A histidine on a helix of the target, a bacterial KTSC domain-containing protein, lay in the site studied here, which ran from a helical patch across neighbouring strands and a loop. The binder was a nanobody (VHH). Both chains were numbered sequentially, rather than by an antibody numbering scheme.

Target: MKAATAKMRRVEWNCNRYLRVERTVMKFQDTYFSREDRYSIGVESTSGRYYASIPVSNGILDYEEYYELTPDQYHQFLNDRGAAIDFVEACRRHEHDDLLLQQPGSNRGTSA

Starting nanobody: EVQLVESGGGLVQAGGSLRLSCVASGITIGSNHMAWYRQPPGNERDWVATIQGDNTYYADSVKGRFTVSRDNAKNTLYLQMNSLEPEDTATYYCWDLNHFIWGQGTLVTVSS

Structure prediction before any mutation:
């Protein structure tokens, strides 16, 4: 309920208007993977947006959280592993939730 | 059908220059996100350079020596390689980031 309520605050309500929800199919395609530091970076090919992703688990399901990167950040992370790790660690602390390409549900998992 | 065809590779002495070409067909490269990758013998593919609109990005190992550019009238992406080193020996691939399409590659061999 909380997630649905929060989303409704971002749309216009009118008796004669429908709430329009655009369902976008996303295709995440990794261009780099770090097994050691457990993150990926890549391109979401439907929109051309760059991302960093981390694995998370809620005890029931394992999935990926995807964080949008600017073109500058994406290319910086290809050159500078330390910068990528710093960003990913901040994501694990939930410090970049505003960059999430997919909003987490009420049962959000924890990263490793 | 979308195709990317690389050419311009060959054998060159250290310190020399080459210009690689990537001719696209089936798509208009325009301001698309295009990149060069290279695969040294026996190694994985490494990112070399990206062009996205008017912005260019380079791997640290080639910065200052390589220049990516495009000619929209010829629907062609270029990689100008100067001050070549033996470590630049690789098969070079053109990549369209939005379509995840590779060319066949063009071999560059830099002799000492």

All structures and effects were computed, by comparing predicted interfaces, and none was measured. Each mutant was compared with its parent, the best design up to that point.

In the starting model, target H75 was contacted by the binder's framework residue W47 and by T50 and Y57 in CDR2. Binder Q52 hydrogen-bonded to target Y50, and the backbones of binder Y58 and D60 bonded to target N79. In CDR3, L97 and F100 rested on the target's strands and loop.

With A59S in CDR2 and L97Y and F100M in CDR3, predicted affinity was much lower. In the parent, A59 had grazed target N79, L97 had lain against target V43 and Y50, and F100 against target Q29 and S45. The mutant could not be placed reliably on the target, so its contacts were unknown and no single swap could be blamed.

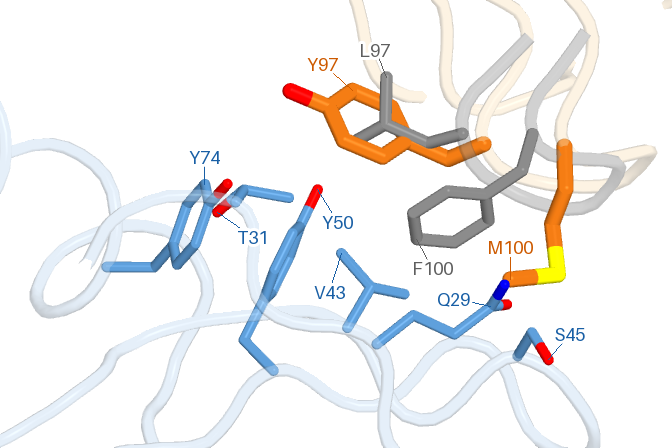
L97Y and F100M near target Q29, V43, S45 and Y50, overlaid on the parent's pose, with old side chains gray, new ones orange and target residues blue. In every panel, a dashed line is a polar contact in that particular model; a bond that most other predictions lack is treated as absent in the text.

Q52L alone was a probable impairment, and a large one. The parent's glutamine had hydrogen-bonded to target Y50 and leaned on target P71, whereas the mutant had no dependable binding mode. Leucine is similar in size but has no polar group, which suggested that the glutamine's amide mattered here.

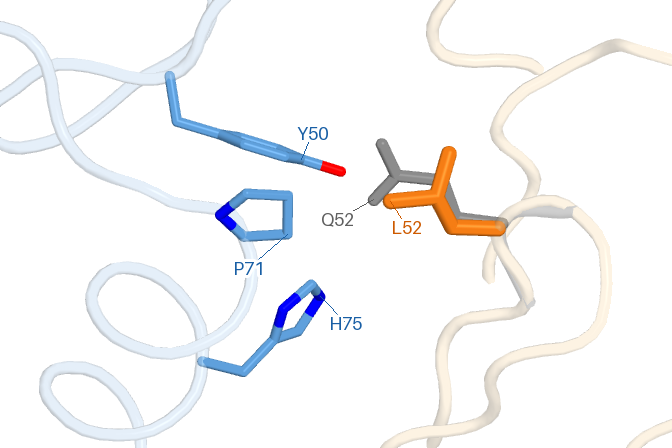
Q52L near target Y50, P71 and H75, overlaid on the parent's pose.

The CDR2 mutant carrying T50W, Y57H and Y58W was predicted to bind far less tightly than the parent. Binder T50 had hydrogen-bonded to target H75, Y57 had covered target P71, D72 and H75, and the Y58 backbone had bonded to target N79. No trustworthy complex emerged. A tryptophan may have been too large for the threonine's place against the helix, although that swap was not tested alone.

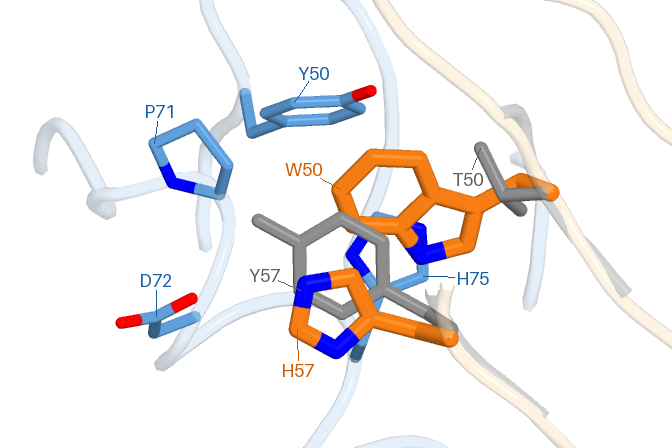
T50W and Y57H near target P71, D72 and H75, overlaid on the parent's pose.

Once Y57S was in the sequence, predicted affinity fell sharply. The tyrosine had spanned target P71, D72 and H75 and hydrogen-bonded to D72, and without it the nanobody's position became uncertain. Serine retains a hydroxyl but has neither the reach nor the flat ring, so it probably left this face of the helix uncovered.

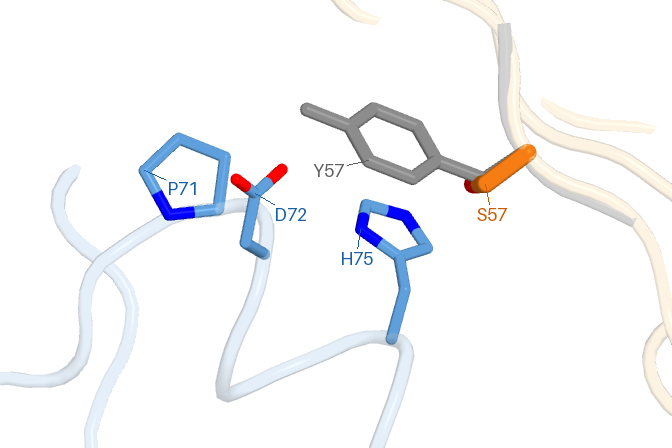
Y57S near target P71, D72 and H75, overlaid on the parent's pose.

Q52V, Y57N and F100T together amounted to a severe probable impairment. The swaps shortened side chains that had contacted target Y50, the helix around H75, and Q29 and S45, respectively. No reliable pose was obtained, in keeping with the single swaps at binder positions 52 and 57.

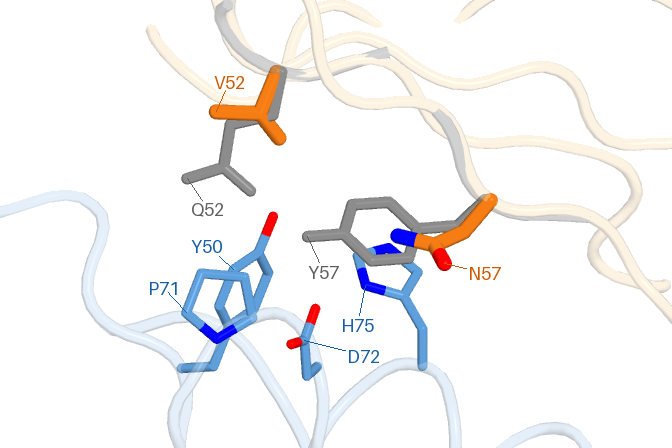
Y57N and Q52V near target Y50, P71, D72 and H75, overlaid on the parent's pose.

The complex with the Q52Y, N98D and F100L mutant was modelled as weaker than the parent's. Binder Y52 only brushed target Y50, losing the glutamine's hydrogen bond and its contact with target P71. In CDR3, D98 gave up the asparagine's marginal contact with target S45, while L100 still lay against target Q29 and S45. The losses at position 52 offered a plausible explanation, though not an isolated one.

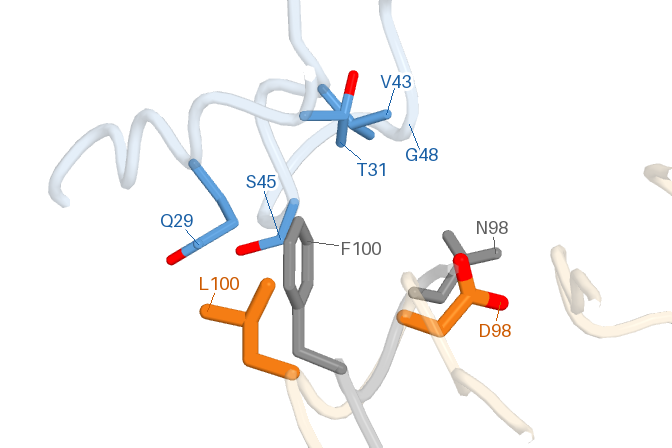
F100L and N98D near target Q29, S45 and G48.

With H99D in CDR3, predicted affinity was higher. Neither the histidine nor the aspartate made a lasting contact with the target, but the interface changed elsewhere. Binder H33, in CDR1, settled against target G48 and Y50 and hydrogen-bonded to Y50, while binder Y57 let go of target D72. The effect was presumably indirect, perhaps through the shape of CDR3. This mutant became the parent, in which F100 now lay against target Q29 and D30.

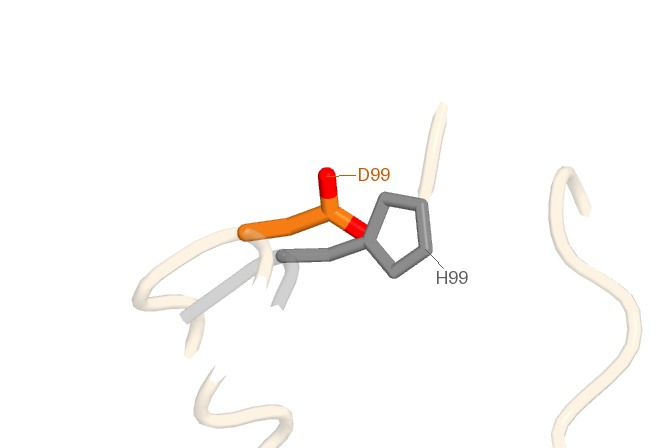
H99D, with no target residue close enough to be drawn.

The combination of Q52L, L97E and F100L was a large probable impairment. Binder L52 still touched target Y50 but lost the hydrogen bond and the contact with target P71. E97 formed its own bond to Y50, and L100 met target Q29 and S45. The pose shifted, and binder H33 came away from target G48 and Y50. The new bond evidently did not offset these losses, and a charged group beside the nonpolar target V43 may have added to the cost.

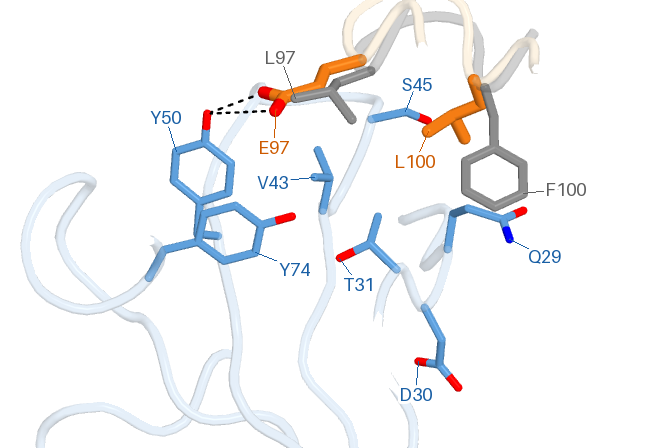
F100L and L97E near target Q29, V43, S45 and Y50.

The Y57D, A59D and F100Q mutant was expected to bind much more weakly than the parent. It replaced the rings that had rested on target H75 and on target Q29 and D30, and added an acid where alanine had skimmed target N79. Its placement was unresolved. Loss of Y57 might have sufficed, given the result with serine.

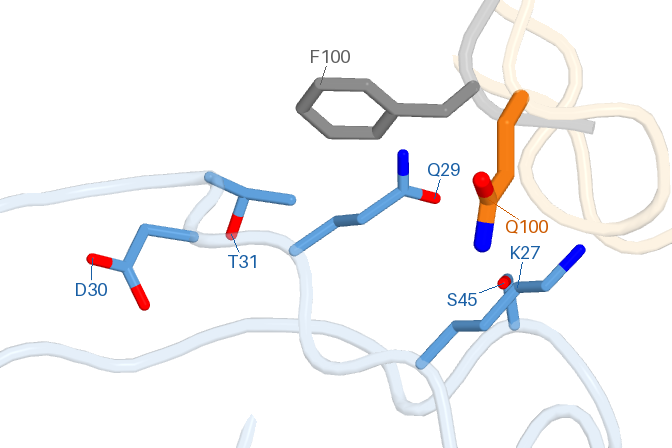
F100Q near target Q29, D30 and T31, overlaid on the parent's pose.

After Y58N, A59F and N98M were introduced, predicted affinity rose. Binder F59 packed against target N79, which alanine had hardly reached, and binder W47 gained contact with the same residue. M98 lay on target G48, where the absence of a side chain leaves backbone open to a flexible, nonpolar partner. In exchange, N58 lost the backbone bond to N79, and binder H33 lost its bond to target Y50. Fuller packing at both sites probably outweighed these losses, but the swaps were not separated. All three were carried forward with H99D as the new parent.

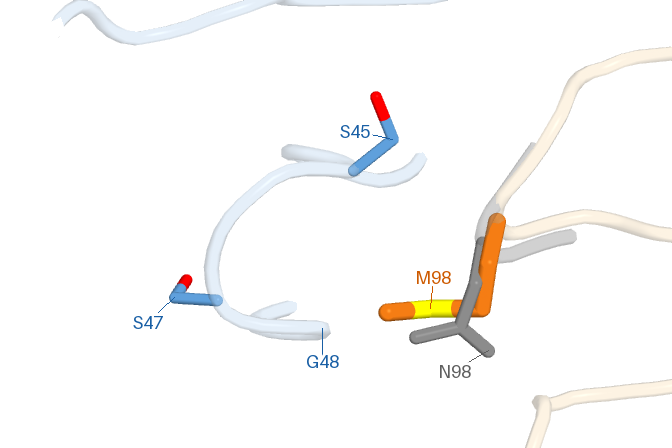
N98M near target S45, S47 and G48.

T50L, F59Y and F100Y made for a probable impairment of large size. Leucine removed the hydroxyl with which binder T50 could bond to target H75, and the tyrosines added hydroxyls to rings that had sat on target N79 and on target Q29 and D30. The resulting pose was too uncertain to show which change was responsible.

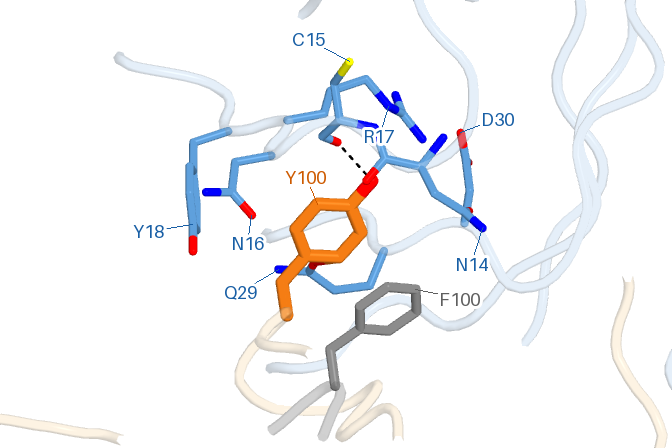
F100Y with target N14, R17, Y18, Q29 and D30.

The mutant with Y57N, M98D and F100Q was predicted to hold the target far less tightly than the parent. Polar side chains replaced those that had covered target P71 and H75, target G48, and target Q29 and D30. No credible arrangement of the two chains was found, as with every earlier mutant lacking Y57.

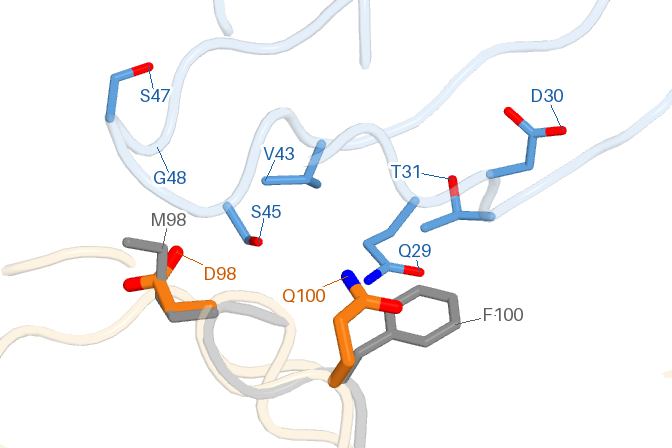
F100Q and M98D near target Q29, D30, S47 and G48, overlaid on the parent's pose.

With Y57R alone, computed affinity was greatly reduced. The parent's tyrosine had lain on target P71 and H75, and the mutant had no well-defined pose. Arginine is long and could in principle pair with target D72, yet it fared as poorly as serine. Since this parent had no bond from Y57 to D72, packing by the tyrosine ring appeared to be the important feature.

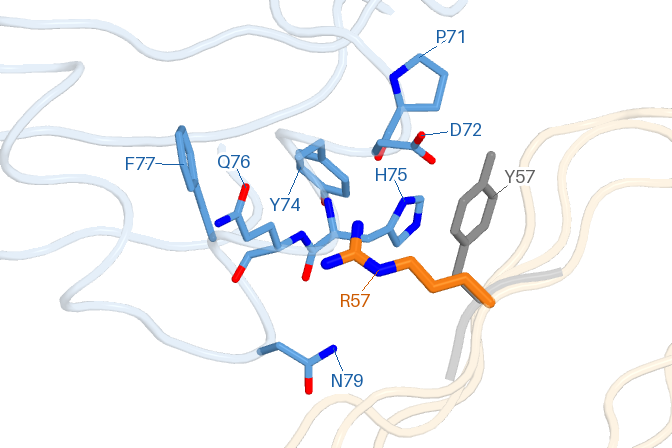
Y57R near target P71, D72 and H75, overlaid on the parent's pose.

Q52R, N58T and M98Y were jointly a major probable impairment. Binder R52 kept the bond to target Y50 and gained one to the backbone of target G48, but left target P71. T58 remained marginal at target N79, and Y98 only grazed target S45 instead of covering G48. Binder H33 traded its hold on G48 for a bond to Y50, binder Y57 regained its bond to target D72, and binder D60 lost one to N79. The new hydrogen bonds apparently did not make up for the contacts given up.

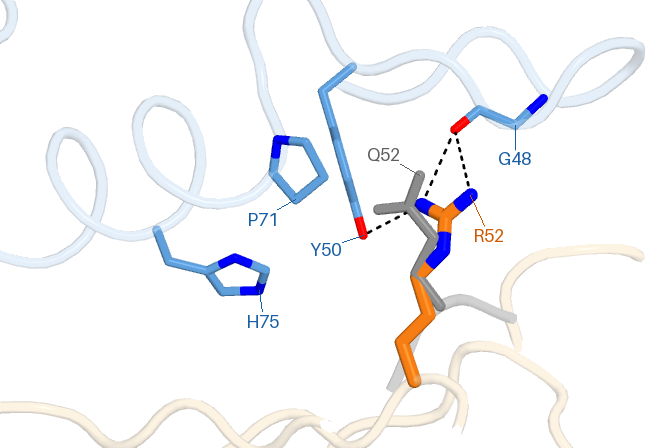
Q52R near target G48, Y50 and P71.

The F100D complex was predicted to be less tight than the parent's. The aspartate still touched target Q29 but no longer reached target D30, and binder D60 lost a hydrogen bond to target N79. Repulsion between the new carboxylate and D30 was a possible cause, as was the smaller contact surface.

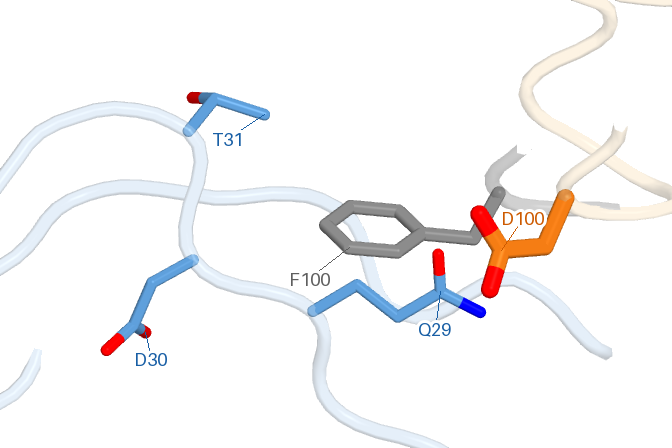
F100D near target Q29, D30 and T31.

With F100N, predicted affinity was essentially unchanged, and the parent was retained. The asparagine also lost contact with target D30, but it packed on target Q29 and hydrogen-bonded to it, which may have compensated for the missing ring. Because asparagine and aspartate are nearly the same size, the comparison pointed to charge or hydrogen bonding, rather than size, as the aspartate's drawback.

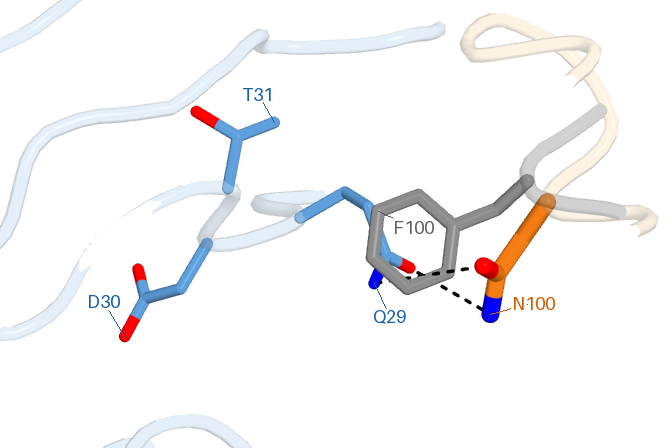
F100N near target Q29, D30 and T31.

H33S in CDR1 was a probable impairment. The histidine had bonded to the backbone of target G48 and packed on G48 and target Y50, whereas serine scarcely reached Y50. Binder W47 also lost its contact with target N79, and binder D60 a bond to it, suggesting that H33 helped to seat the nanobody across the whole site.

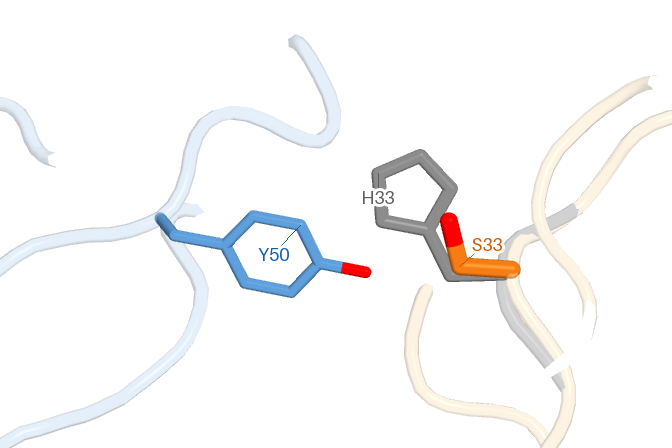
H33S near target Y50, with the parent overlaid on the mutant's pose.

The best design overall carried Y58N, A59F, N98M and H99D. Its interface was modelled with confidence, and it was predicted to bind far better than the starting nanobody.

Final nanobody: EVQLVESGGGLVQAGGSLRLSCVASGITIGSNHMAWYRQPPGNERDWVATIQGDNTYNFDSVKGRFTVSRDNAKNTLYLQMNSLEPEDTATYYCWDLMDFIWGQGTLVTVSS

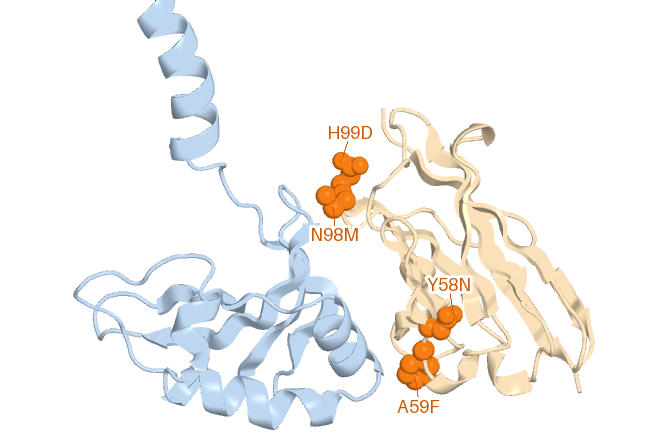
The final complex, with the target pale blue, the binder pale orange and the side chains that differ from the start as orange spheres.

The predictions favored a binder that covered the target's helical patch around H75 while also holding target G48 and Y50. The strongest evidence supported tyrosine at binder position 57, against P71 and H75, and glutamine at 52, bonded to Y50, followed by histidine at 33, against G48 and Y50. Binder W47 and T50 flanked H75, D60 bonded to target N79, and W95 and L97 packed on target T31 and V43, although none was tested singly. Phenylalanine at 59 and methionine at 98, which supplied nonpolar packing on N79 and G48, were favored as a set with N58, and aspartate at 99 helped without a steady contact of its own. Position 100 accepted either phenylalanine or a neutral amide bonded to target Q29. The changes to avoid, by these predictions, were replacing Y57 or Q52, shrinking H33, and placing an acid at position 100 beside target D30.